User: The target is a Bacillaceae glutaredoxin: MKPVSEIIIYTNEQCGFCKQQLDWMRKNGIHYTIKDVKNNEEHRSELIKFGARGTPFTIIKTGSEEHKVLGFNKAKLEKLLL
The starting minibinder is: SDRAFVRMMNDIADDVYDNLDSNLDEQRDAFYNYLDLLEEKYVGKNRRLKRIMRRLKRRIKRRLRRVIRRKKAAAAQ

Backbone model:
Amino acid sequence: MKPVSEIIIYTNEQCGFCKQQLDWMRKNGIHYTIKDVKNNEEHRSELIKFGARGTPFTIIKTGSEEHKVLGFNKAKLEKLLL
Amino acid sequence: SDRAFVRMMNDIADDVYDNLDSNLDEQRDAFYNYLDLLEEKYVGKNRRLKRIMRRLKRRIKRRLRRVIRRKKAAAAQ
């Protein structure tokens, strides 16, 4: 498996599952970049342009590949990151 | 236009209904957040579009709840 080079999370920190996902990632020592969609119009427009259907929305980059996870999908994140 | 906005919203909702993943509660809440983002981007402070969006959200959320309920019942069997 190719190593993870970048993890980006489009999030609204006030949403319940966003908070749950970030807490889980912190507990597992996973490093990530947050793109706040509530107070940042550019990040909001990016999310909409991607056609991502909500938050949290996670992009995991491994080499030349991107894996996209809608919502806090713990099983999928474990498979990709742990 | 209003018709273009409504068509866009219905297309997005149909895509969600047809492509729900196994994390149903998380997918529902993710999409509810998305509806708020779409409202901020396309409706803003336009009172007419706010009324349209309110009706659309009510219908979309009702149908999404029905779809999720059906999927949860099938998974429990």
What site does it cover?

Advisor: Its second helix lies across target Phe17, Thr55, Arg44 and Ile48, while its first meets target Arg53. All structures and binding effects here are computed and would need experimental testing. Changes always refer to binder residues and are judged against the parent sequence, the best design so far.

User: Assess whether leucine in place of Val16, with glutamine in place of Glu26, damages binding.

Advisor: It does; predicted binding suffers. Val16 originally touches target Arg53, and Glu26 lies against target Phe17 and Phe72. This design has no reliable placement, so the cause is unclear.

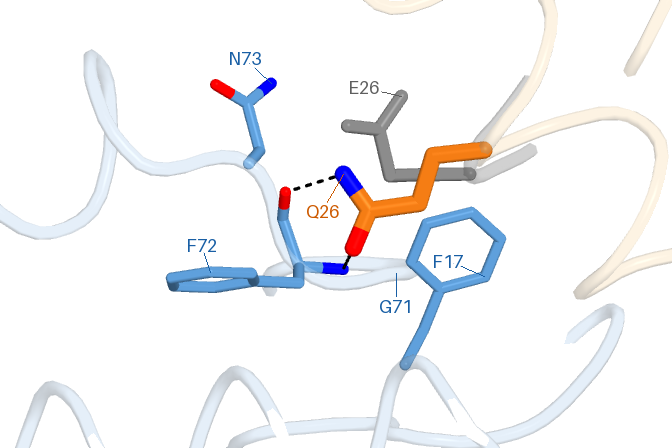
Glutamine (orange) in place of Glu26 (gray), near target Phe17 and Phe72 (blue). Throughout, dashed lines are the polar contacts of just the one model drawn; the discussion ignores those that don't recur across predictions.

User: Tighter or looser with asparagine in place of Glu26 and glutamate in place of Lys41?

Advisor: Looser, by prediction. Lys41 hydrogen-bonds to target Ser45 and touches target Ile48. The changes reverse its charge and shorten side chain 26, but the new contacts are too uncertain to explain the loss.

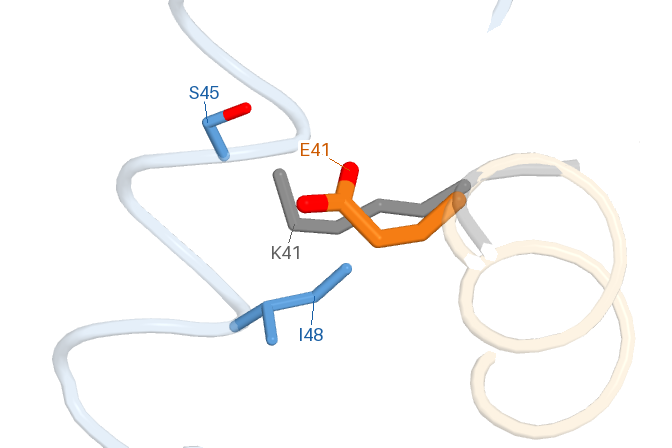
Glutamate in place of Lys41, overlaid on the parent's pose near target Ser45 and Ile48.

User: How does binding shift with arginine in place of Ile12, histidine in place of Asn23 and alanine in place of Glu26?

Advisor: It is predicted to shift downward, with no dependable structure. Ile12 rests against target Arg53, which another arginine might repel. Asn23's hydrogen bond to the target's Leu70 backbone and Glu26's aromatic contacts are also at risk.

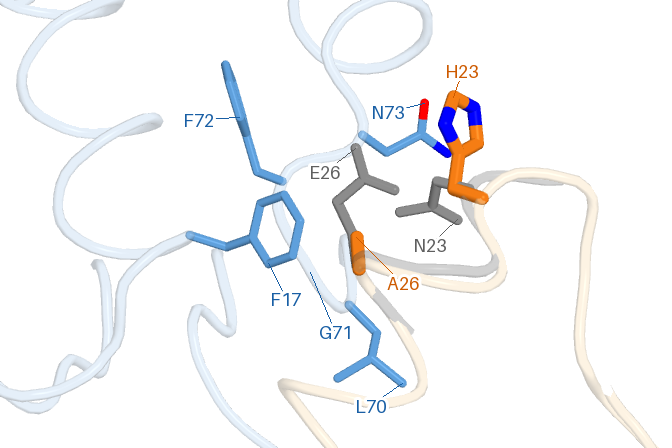
Histidine and alanine in place of Asn23 and Glu26, near target Phe17, Leu70 and Phe72.

User: True or false: glycine in place of Ala30, methionine in place of Glu40 and glutamate in place of Lys41 would cost binding.

Advisor: False; predicted binding rises greatly, and this becomes the parent sequence. The salt bridge to target Arg44 passes from position 40 to Glu41, which also hydrogen-bonds to target Ser45, while Met40 lies against that arginine. Gly30 gives up alanine's packing but keeps the backbone hydrogen bond to target Thr55. Elsewhere, Tyr34 gains target Leu47, and Asn23 loses its hydrogen bond. Combining charge pairing and nonpolar contact around the arginine may help, though no change is isolated.

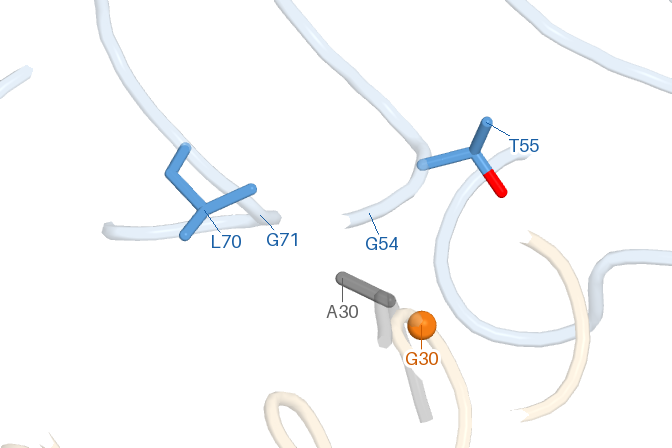
Glycine in place of Ala30, near target Gly54, Thr55 and Leu70.

User: Does binding suffer with asparagine in place of Asp25, proline in place of Asp29 and aspartate in place of Glu41?

Advisor: It does, severely, in a prediction that leaves the placement unresolved. Asp29 touches target Phe17, and proline there could distort the helix. Aspartate may also be too short to keep Glu41's salt bridge.

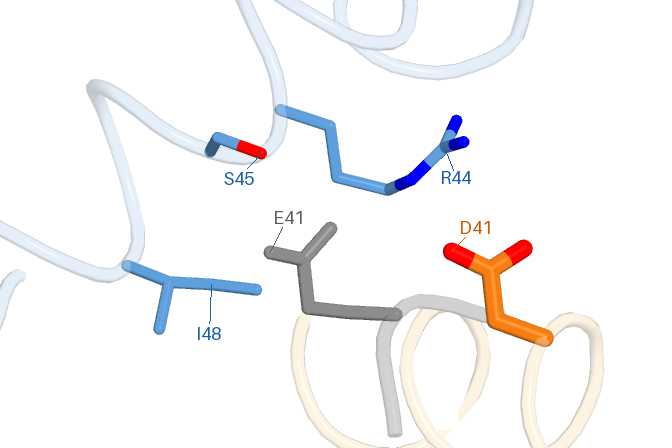
Aspartate in place of Glu41, overlaid on the parent's pose near target Arg44 and Ser45.

User: Tighter or looser with glutamate in place of Asp29, aspartate in place of Tyr32 and lysine in place of Glu41?

Advisor: Looser, as modelled. Glu29 gains hydrogen bonds to the target backbone at Gly16 and Phe17, and position 32 has no lasting contact either way. Losing the bridge to target Arg44 and Gly30's backbone bond may outweigh that gain.

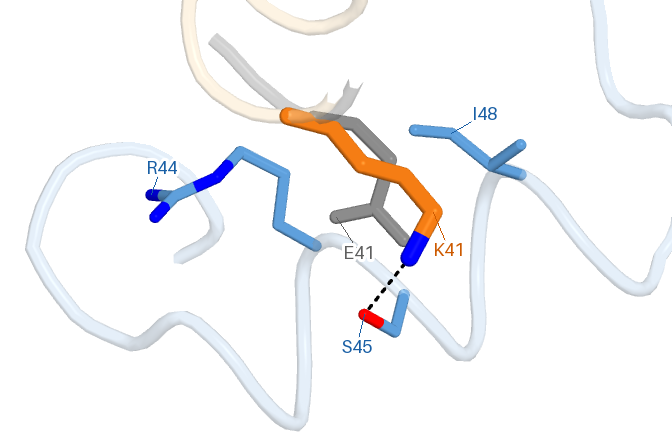
Lysine in place of Glu41, near target Arg44, Ser45 and Ile48.

User: Can you tell me how binding shifts with tyrosine in place of Ile12 and leucine in place of Glu41?

Advisor: The predicted shift is steeply downward, and the arrangement is uncertain. Leucine cannot supply Glu41's salt bridge or hydrogen bond, and tyrosine may crowd target Arg53.

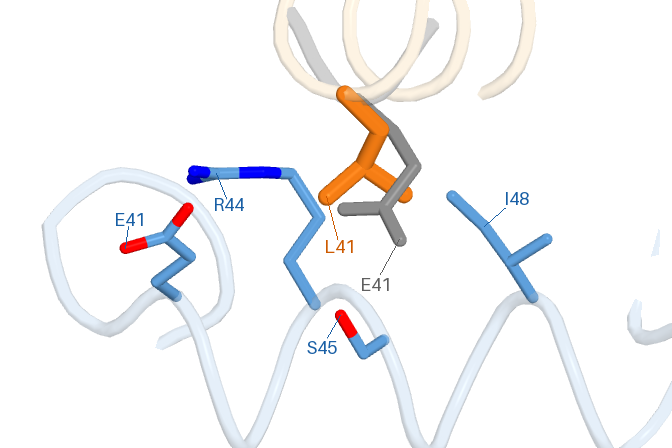
Leucine in place of binder Glu41, overlaid on the parent's pose near target Arg44, Ser45 and Ile48.

User: True or false: glutamate in place of Asp15, glutamine in place of Glu26 and valine in place of Phe31 would weaken binding.

Advisor: True; much predicted binding is lost. In the parent sequence, Asp15 pairs with target Arg53, Glu26 hydrogen-bonds to the target's Phe72 backbone, and Phe31 grazes target Arg53 and Gly54. Those polar links may be disturbed, but no trustworthy structure shows it.

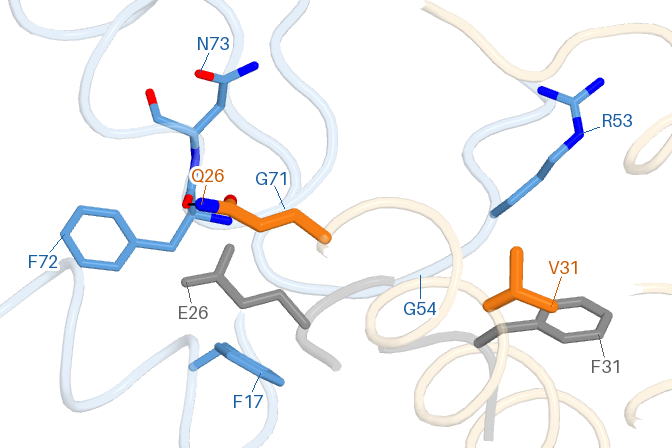
Glutamine and valine in place of Glu26 and Phe31, near target Phe17, Arg53 and Phe72.

User: Assess whether leucine in place of Val16, histidine in place of Asp25 and arginine in place of Glu26 damage binding.

Advisor: They do; computed binding falls sharply, without a settled placement. Asp25 only brushes target Phe17. Arginine may be too long for Glu26's spot beside target Phe72, or leucine may fit poorly against target Arg53.

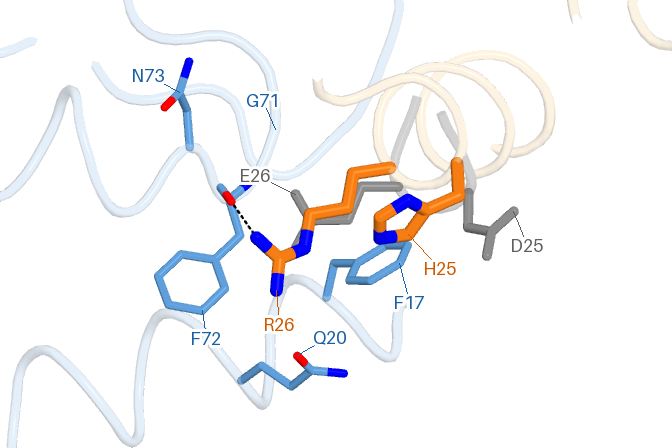
Arginine and histidine in place of Glu26 and Asp25, near target Phe17, Gln20 and Phe72.

User: Tighter or looser with glutamine in place of Val16, phenylalanine in place of Asp21 and aspartate in place of Asn23?

Advisor: Far looser, by prediction, with the new contacts unknown. Loop residues Asp21 and Asn23 have little or no target contact beforehand. Polar glutamine might replace valine poorly against target Arg53, though the loop changes could matter too.

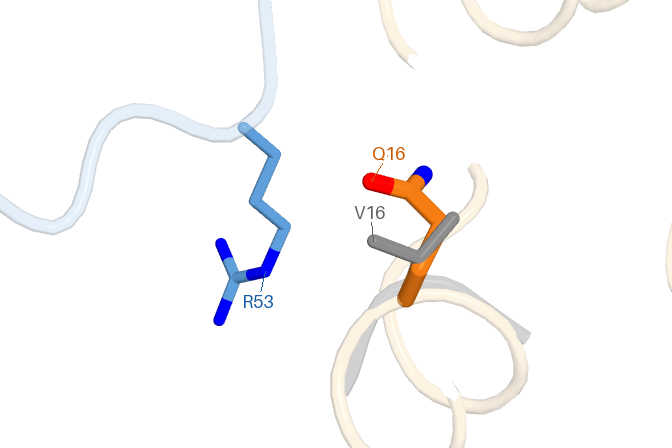
Glutamine in place of Val16, near target Arg53.

User: How does binding shift, if at all, with valine in place of Gln27 and glycine in place of Asn33?

Advisor: It is expected to drop greatly. Val27 gains contact with target Leu70, but Asn33's light touch on target Cys15 and Thr55 disappears, as does Gly30's backbone bond. Another glycine, together with branched valine, may destabilize the helix.

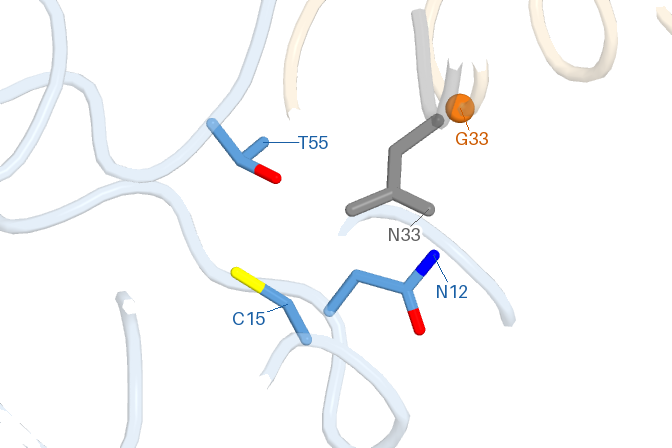
Glycine in place of Asn33, near target Asn12, Cys15 and Thr55.

User: True or false: asparagine in place of Glu26 and arginine in place of Gln27 would cost binding.

Advisor: False; predicted binding improves, making this the parent sequence. Asn26 keeps the aromatic contacts and the bond to the target's Phe72 backbone, and adds target Gly71. Arg27 rests on target Leu70, where Gln27 has no stable contact, plausibly using its long hydrocarbon stem. Asn26 also appears in an earlier losing design, so its neighbours probably matter.

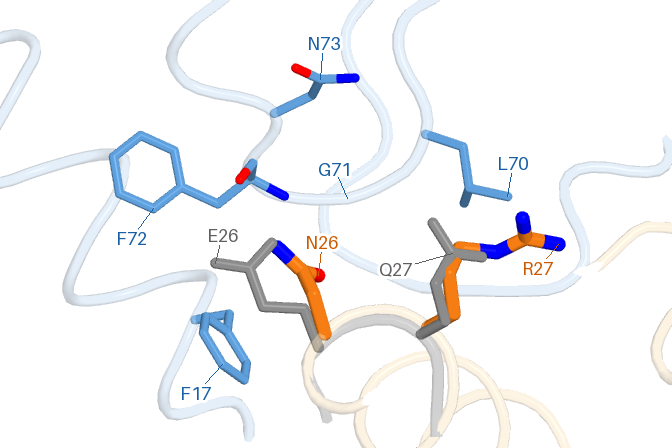
Asparagine and arginine in place of Glu26 and Gln27, near target Phe17, Leu70, Gly71 and Phe72.

User: Is binding damaged by glutamine in place of Asn33, methionine in place of Leu38 and tryptophan in place of Glu41?

Advisor: It is; predicted binding suffers heavily, and no clear arrangement emerges. Asn33 only skims the target, while Leu38 meets target Ile48. Tryptophan removes the charge that pairs with target Arg44 and may crowd this patch.

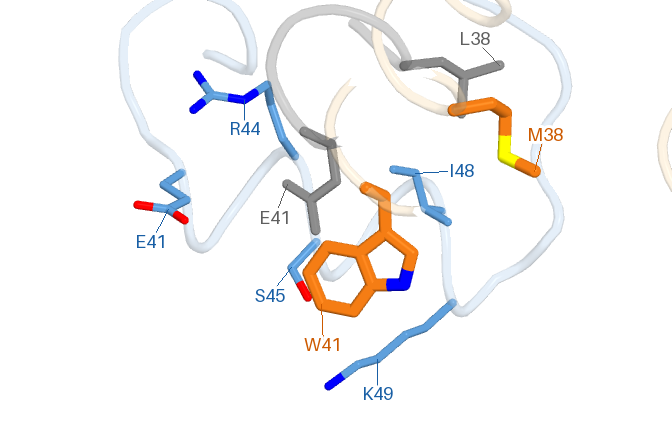
Tryptophan and methionine in place of binder Glu41 and Leu38, near target Arg44, Ser45 and Ile48.

User: Tighter or looser with phenylalanine in place of Val16 and glutamate in place of Asn26?

Advisor: Looser, as computed. Phe16 still touches target Arg53, but Glu26 retains only target Phe17, and Tyr34 loses target Ala52. Giving up target Gly71 and Phe72, including the backbone bond, is a plausible cause.

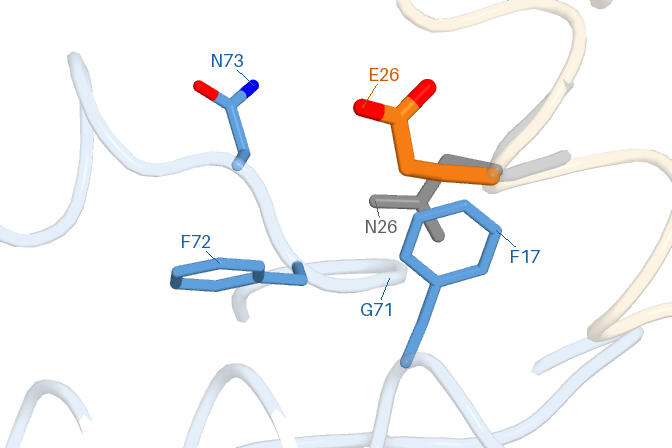
Glutamate in place of Asn26, near target Phe17, Gly71 and Phe72.

User: Which way does binding shift with glutamate in place of Asn26 and phenylalanine in place of Tyr34?

Advisor: Far downward, in the prediction. Position 26 loses the same contacts, and Glu41 no longer packs against target Ser45. Phe34 keeps all of tyrosine's partners despite lacking its hydroxyl, so the contacts don't fully explain the size of the drop.

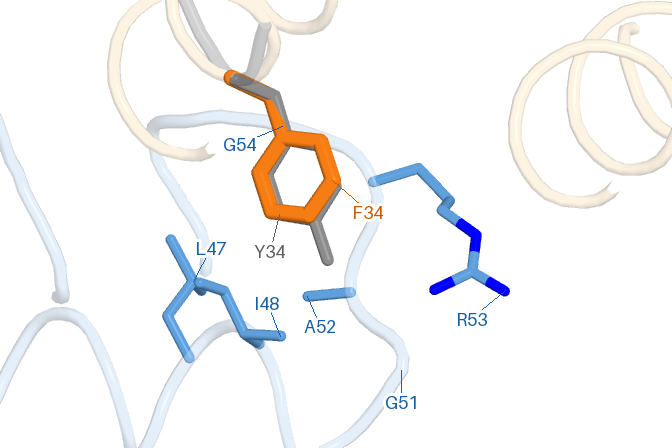
Phenylalanine in place of Tyr34, near target Leu47, Ile48 and Arg53.

User: True or false: lysine in place of Tyr34 and tryptophan in place of Tyr42 would cost binding.

Advisor: True; the predicted loss is large, and the binder cannot be placed reliably. Tyr34 spans target Leu47, Ile48, Ala52, Arg53 and Gly54, while Tyr42 meets target Ile48. Lysine may suit that patch poorly, being ringless and positive beside an arginine, and tryptophan may be too bulky.

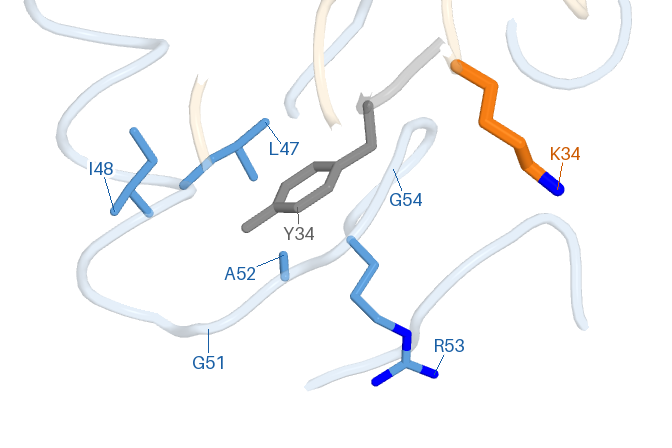
Lysine in place of Tyr34, near target Leu47, Ile48 and Arg53.

User: Which design is best overall?

Advisor: The one carrying Asn26, Arg27, Gly30, Met40 and Glu41. Its interface is confidently modelled, and it is predicted to bind far better than the start.

Its sequence is: SDRAFVRMMNDIADDVYDNLDSNLDNRRDGFYNYLDLLEMEYVGKNRRLKRIMRRLKRRIKRRLRRVIRRKKAAAAQ

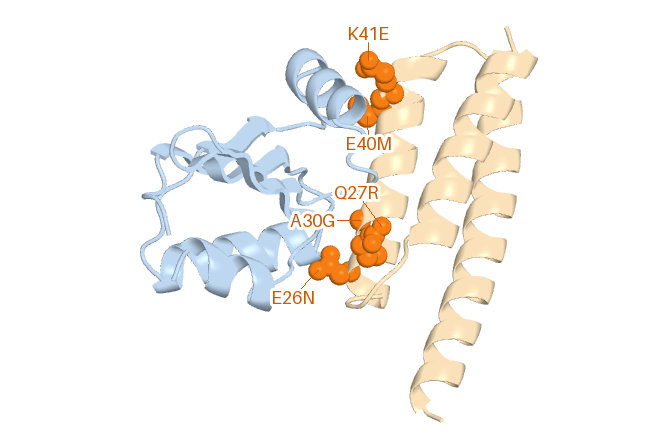
The whole complex, with the target pale blue, the binder pale orange and side chains differing from the start as orange spheres.

User: What does this target want from a binder?

Advisor: The predictions favor compact nonpolar side chains at binder positions 12 and 16, with Asp15, around target Arg53. They favor Asn26 with Arg27 along target Leu70 to Phe72, Asp29 against target Phe17, and a backbone bond from Gly30 to target Thr55. Tyr34, Leu38 and Tyr42 cover target Ile48, while nonpolar Leu37 and Met40 join negatively charged Glu41 around target Arg44.

They disfavor designs that replace Glu41 or Tyr34, enlarge position 16, or put proline at 29 or glycine at 33. Every design combines changes, so each single-position preference remains an inference.